# Side-chain changes in a minibinder against Prp

The target is the ribosomal processing cysteine protease Prp from Entomoplasmatales.

Target sequence: MIKVKVKHESELIIQVEISGHAESGPYGQDLVCAAVSGITFGALNALDIHFSKDIDLEVLENKVIIKNKNLENQSLQTMLEMLKIQLSTIQSQYKQFIEIMEVY

Starting binder sequence: ARKRRKAEPGDSPAHFEARRAEAMAFIILYQINLREVRRKIRDADGTAAAAKRQLRGMLRDEIRYLRENGFEELVPQVEDLLAQLEAL

Predicted starting complex, target first:
């Protein structure tokens, strides 16, 4: 099960955490892992290129954590919302493989 | 980093292609780490040497993973990252 946690403060995204991984298993599980990895690492790349001063990226064995250090950067909010939307799009078709929790 | 499943003889072509796509995504992660090592060196960060050693190990492990799991066509991209790292 891939778990996504999106933390908010005053309706703004302050942290995105993506955790878990898929082991070998049913056919759909490999596809979901490939899609999530592409979405996640593509977003990390864009965030590192364009917003490196406004974010902290923490990559651990089973977890990626994106912390927002500048809530006034509207472009950063838009990119974090895009990441959330992309993951939600995958989750809508593969609900058994991805859980998304939003905290306000 | 995320753990990845090893390729097995019973795997379908679709499973193999999905794992190839995942491997391609992990190359992006190594590019991010290489940029971080460059920044540490530029900024004379005291952790730069340790970060370089860690990334070197990760890249070498990735080359071995790719060869062992039938993704040899991706090895040149990782070898290029390793060469860039060693030139720092």
């Amino acid at each position: 099960m891939i778990k996504v946690k999106v933390k908010h403060e005053s309706e703004l995204i302050i942290q995105v955490e993506i955790s878990g991984h898929a082991e070998s298993g049913p056919y759909g599980q490999d596809l979901v892992c490939a899609a999530v990895s592409g979405i996640t690492f593509g977003a990390l790349n864009a965030l590192d290129i364009h917003f490196s001063k406004d974010i902290d990226l923490e990559v651990l064995e089973n977890k990626v954590i994106i912390k927002n250090k500048n809530l006034e950067n509207q472009s950063l909010q838009t990119m974090l919302e895009m990441l959330k939307i992309q993951l939600s799009t995958i989750q809508s078709q593969y609900k058994q493989f991805i859980e998304i929790m939003e905290v306000y | 980093a995320r753990k990845r499943r090893k390729a097995e003889p019973g795997d379908s072509p679709a499973h193999f292609e999905a794992r190839r796509a995942e491997a391609m995504a992990f190359i992006i992660l190594y590019q991010i780490n290489l940029r971080e090592v460059r920044r540490k060196i530029r900024d004379a960060d005291g952790t730069a040497a340790a970060a370089k050693r860690q990334l070197r190990g990760m890249l070498r492990d990735e080359i071995r993973y790719l060869r062992e799991n039938g993704f040899e066509e991706l090895v040149p991209q990782v070898e290029d990252l390793l060469a860039q790292l060693e030139a720092l």

All structures and effects on binding are computer predictions, not measurements.

## The first helix and the loop beyond it

Trial 1 makes the change F26W in the binder's first helix and underperforms in silico against the starting design. The original phenylalanine rests against target F41, whereas the tryptophan variant cannot be placed reliably on the target. Both side chains are aromatic, so the larger ring system may simply not fit. The start remains the incumbent, the best design so far and the basis for the next trial.

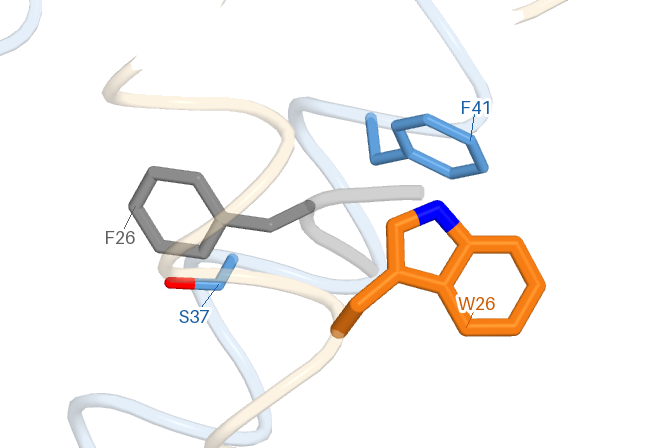
F26W is shown beside target S37 and F41, with the old side chain in gray, the new one in orange and target residues in blue. In every panel, a dashed line is a polar contact in that particular model; a bond that most other predictions lack is treated as absent in the text.

In trial 2, A44G leaves predicted binding essentially unchanged. Neither alanine nor glycine keeps a lasting contact with the target from this binder loop, which probably explains why the methyl group matters so little. The incumbent retains alanine.

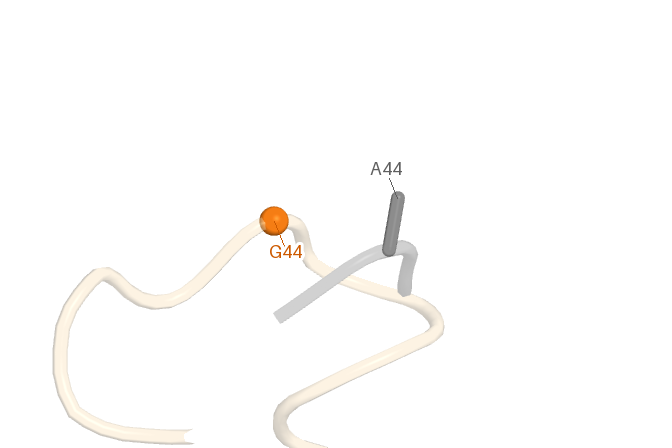
A44G is shown with no target residue near enough to draw.

The change I32N, in trial 3, is expected to hurt. From the first helix, isoleucine lies against target L44, N45 and D48; with asparagine, no dependable arrangement of the complex emerges. Even polar target residues offer carbon atoms for packing, and an amide, which is costly to remove from water, may suit that surface poorly.

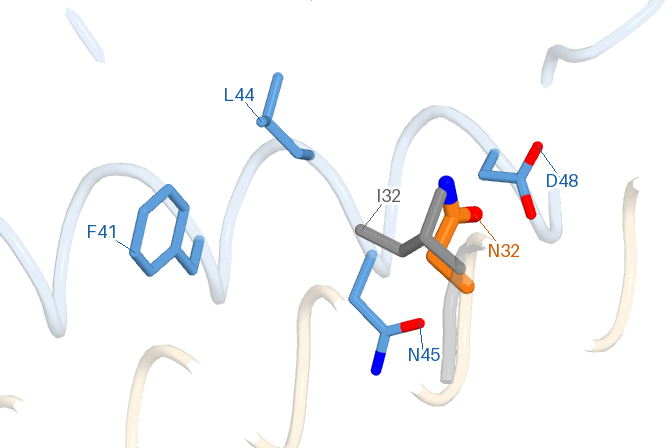
I32N, overlaid on the earlier design's pose, is shown with target F41, L44, N45 and D48.

Trial 4 introduces R39Y, which is predicted to diminish binding. The arginine, farther along the same helix, forms a salt bridge with target D48. Tyrosine cannot supply that positive charge, a plausible cause of the setback, although the variant's placement is too uncertain to show what the ring does instead.

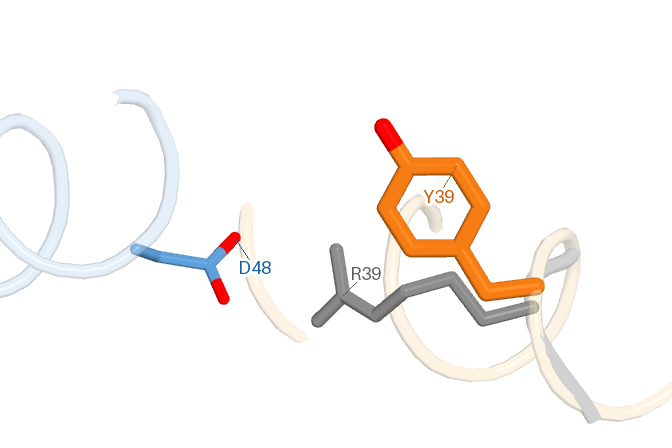
R39Y is superimposed on the earlier design's pose beside target D48.

With A14S, trial 5 performs about as well as the incumbent in silico. Alanine, near the beginning of the first helix, touches target Y27, while the more polar serine has no persistent partner. That small contact appears dispensable, but the change offers no advantage and is not kept.

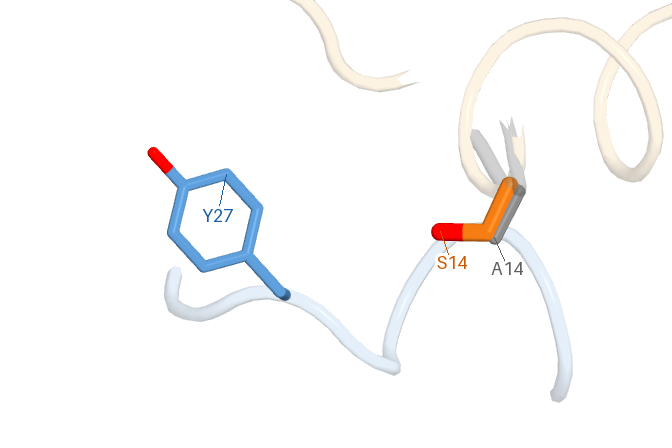
A14S is shown next to target Y27.

Trial 6, A18I, underperforms in silico. Alanine sits against target D30 and L31, and replacing it with isoleucine leaves the binding geometry unresolved. The helix may approach the target so closely here that a methyl group fits where a branched side chain cannot.

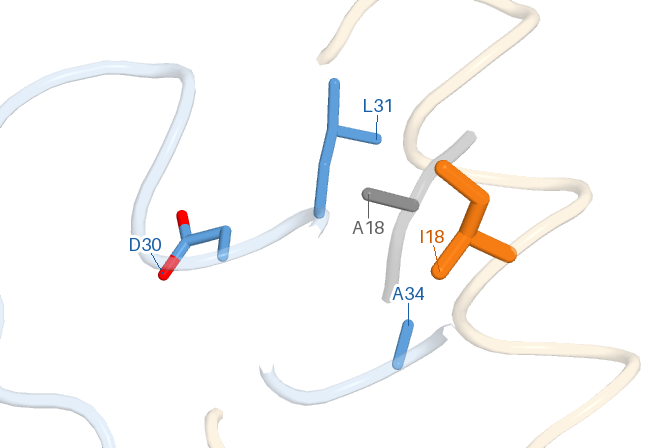
A18I is shown among target D30, L31 and A34.

In trial 7, I28Y is predicted to diminish binding. The isoleucine, midway along the helix, meets target F41 and N45, but the tyrosine variant has no well-defined position on the target. A long, rigid ring may crowd this site, even with an aromatic neighbor available. The starting design is still the incumbent.

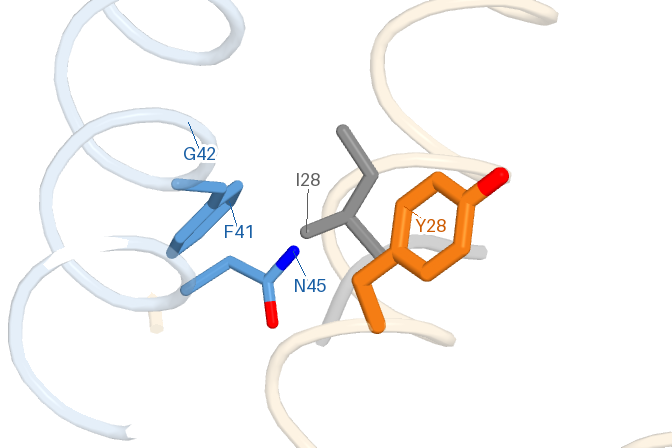
I28Y is shown facing target F41, G42 and N45.

## Toward the two ends of the first helix

Trial 8 reverses a charge with E36R and is predicted to boost binding. Glutamate has no consistent target contact, whereas arginine reaches target L57, against which its long side chain can pack. The change also replaces a negative charge with a positive one near target D48 and D56, so electrostatics may contribute. This variant becomes the incumbent.

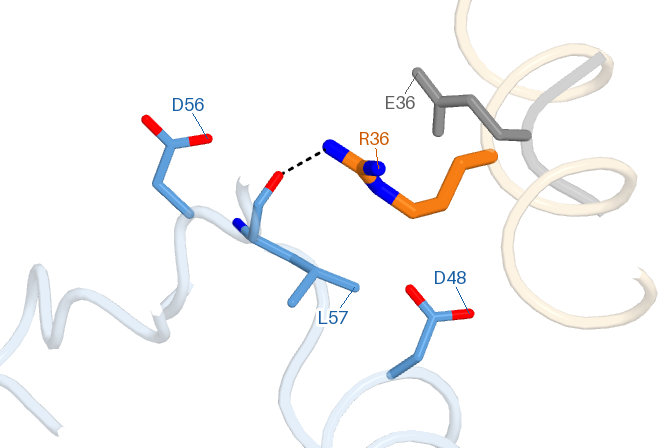
E36R is shown with target D48, D56 and L57.

A14Y, in trial 9, is expected to make little difference. Tyrosine preserves alanine's contact with target Y27 and extends to target L31, while binder H15 loses a hydrogen bond to the backbone of target Y27. Gain and loss may cancel, or, since serine is also tolerated, the position may contribute little. Alanine stays.

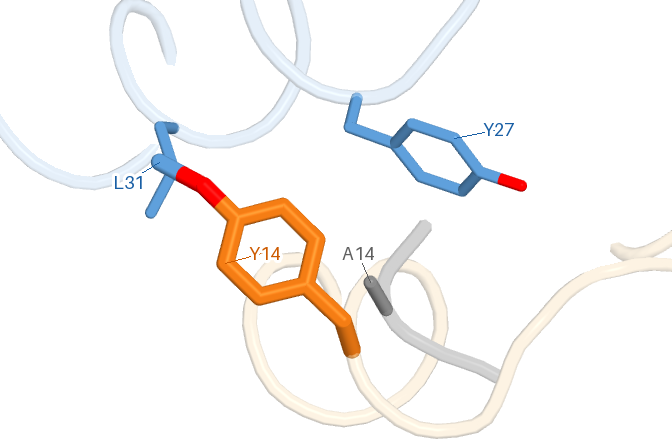
A14Y is shown alongside target Y27 and L31.

Trial 10 tests R35I, which underperforms in silico by a wide margin. Arginine donates a hydrogen bond to target N45 and pairs its charge with target D48. An isoleucine side chain can do neither, and the variant yields no trustworthy model of the complex. These polar interactions seem to be an important anchor.

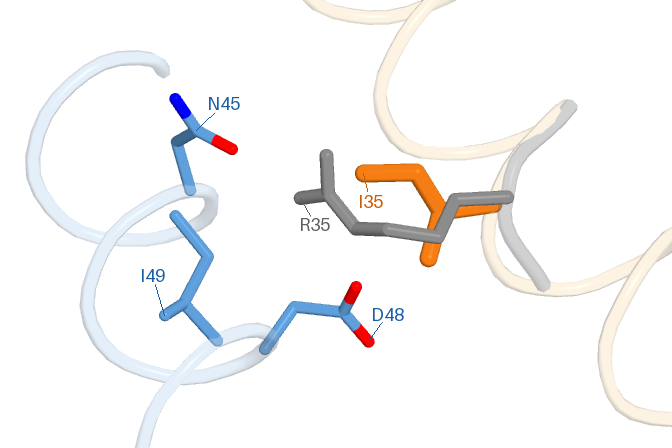
R35I, laid over the earlier design's pose, is shown with target N45, D48 and I49.

## The N-terminal loop and the middle of the interface

In trial 11, R2L outperforms the incumbent in silico. Arginine in the binder's N-terminal loop only grazes target E61, N62 and K63. Leucine settles against target F41, N62, K63 and V64. The phenylalanine and valine offer a nonpolar surface that probably suits a compact hydrocarbon better than a charged group. The incumbent is now R2L+E36R.

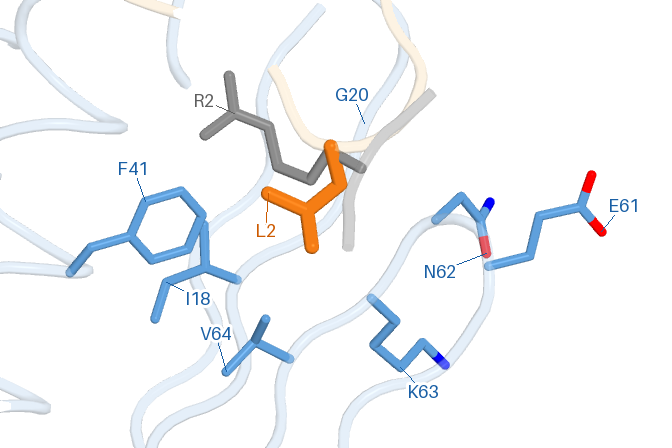
R2L is shown with nearby target residues, including F41, E61, N62, K63 and V64.

Trimming a side chain with I32V is expected to help in trial 12. Valine touches the same target residues as isoleucine, L44, N45 and D48, so the contacts alone do not explain the gain. Taken with I32N, the result suggests a preference for a nonpolar residue, with the smaller one perhaps fitting more easily. The incumbent becomes R2L+I32V+E36R.

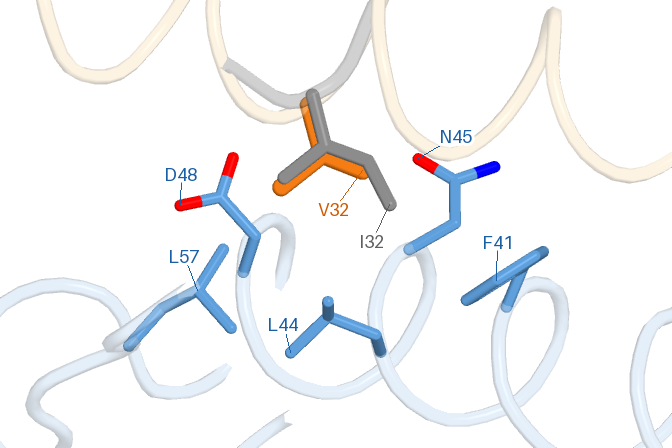
I32V is shown amid target F41, L44, N45, D48 and L57.

## Polar side chains along the first helix

Trial 13, E22R, is predicted to diminish binding. In the incumbent, glutamate lies against target C33 and A34. Arginine keeps these contacts and adds packing and a hydrogen bond with target S37. Elsewhere, binder H15 gains contact with target D30, binder R19 exchanges packing for a salt bridge with that aspartate, and binder R36 forms a salt bridge with target D56. These apparent gains do not account for the outcome, a reminder that a busier interface need not be a better one. Glutamate is retained.

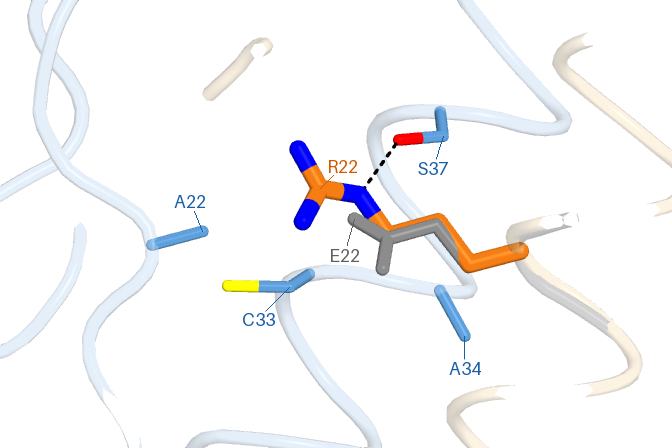
E22R is shown near target A22, C33, A34 and S37.

R35S is expected to hurt severely in trial 14. Serine forms a hydrogen bond with target D48, but arginine's salt bridge to that residue and its hydrogen bond to target N45 are gone. A new hydrogen bond between binder H15 and target D30 does not make up the difference. Since both a nonpolar and a small polar replacement fare badly, binder position 35 probably depends on arginine's charge and reach.

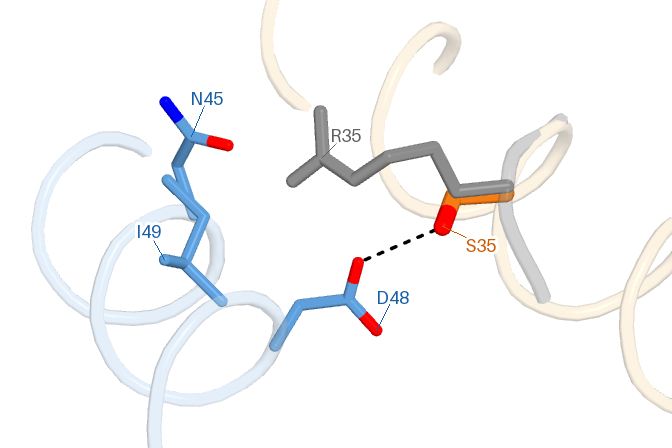
R35S is shown opposite target N45, D48 and I49.

Trial 15 makes the change H15M and roughly ties with the incumbent in silico. Histidine leans on target Y27, whereas methionine only brushes target D30. Binder A14 also loses touch with target Y27. Meanwhile, binder R19 gains a salt bridge to target D30, and binder E22 gains packing and a hydrogen bond with target S37. These shifts may offset one another, and the change is not carried forward.

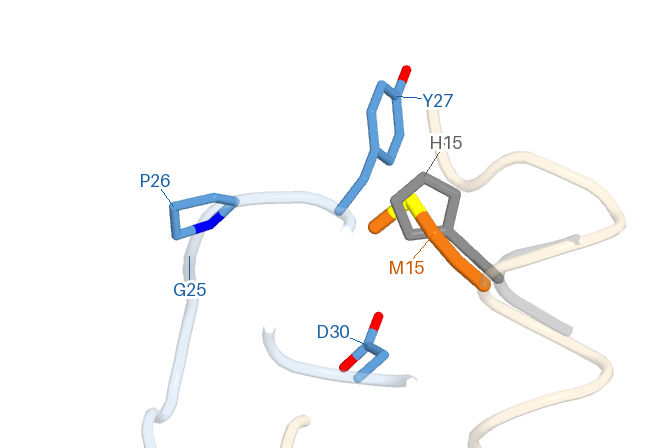
H15M is shown with target G25, P26, Y27 and D30.

At the same position, H15S is predicted to boost binding in trial 16. Serine trades histidine's packing against target Y27 for a hydrogen bond to target D30. Binder E22 again gains packing and a hydrogen bond with target S37, while binder E8 loses a hydrogen bond to target S24. Because the gains at target S37 also accompany the neutral H15M, the pairing of serine's hydroxyl with the aspartate is the likelier source of the benefit. The change is kept.

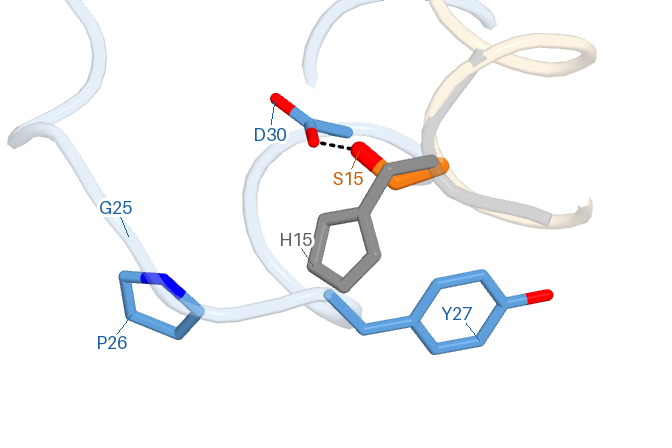
H15S is shown beside target G25, P26, Y27 and D30.

## The interface as a whole

The best design of the series is R2L+H15S+I32V+E36R, which far outperforms the start in silico.

Final binder sequence: ALKRRKAEPGDSPASFEARRAEAMAFIILYQVNLRRVRRKIRDADGTAAAAKRQLRGMLRDEIRYLRENGFEELVPQVEDLLAQLEAL

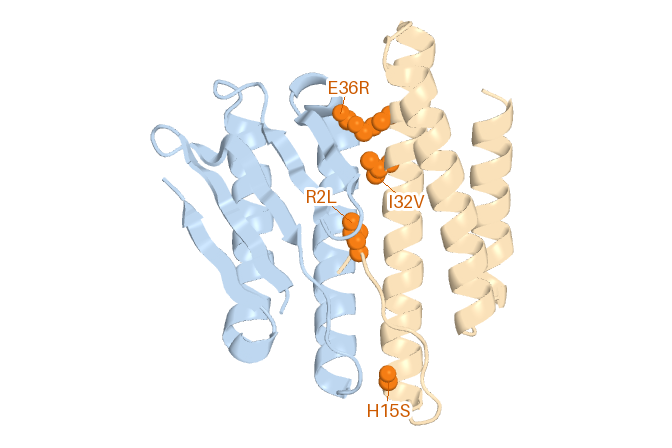
The final complex is shown with the target in pale blue, the binder in pale orange and the side chains of R2L+H15S+I32V+E36R as orange spheres.

The predictions favor a binder whose first helix presents positive charge to target D48. In the final model, binder R35, R36 and R39 all form salt bridges with it, and R35 also hydrogen-bonds to target N45. Arginine at binder position 35 appears especially important, since both replacements bring large predicted losses.

Around target F41, the preference is for nonpolar side chains of suitable size. Binder F26, I28 and the untested L29 meet that ring, joined by L2 from the loop, while a compact valine is favored at nearby binder position 32. Toward target D30, the models prefer small binder residues: serine at 15 for a hydrogen bond and alanine at 18 for close packing. Binder positions 14 and 44 are indifferent to the substitutions tried.

The predictions argue against added bulk at binder positions 18, 26 and 28, a polar amide at 32, arginine in place of glutamate at 22, and loss of the positive charge at 35 or 39.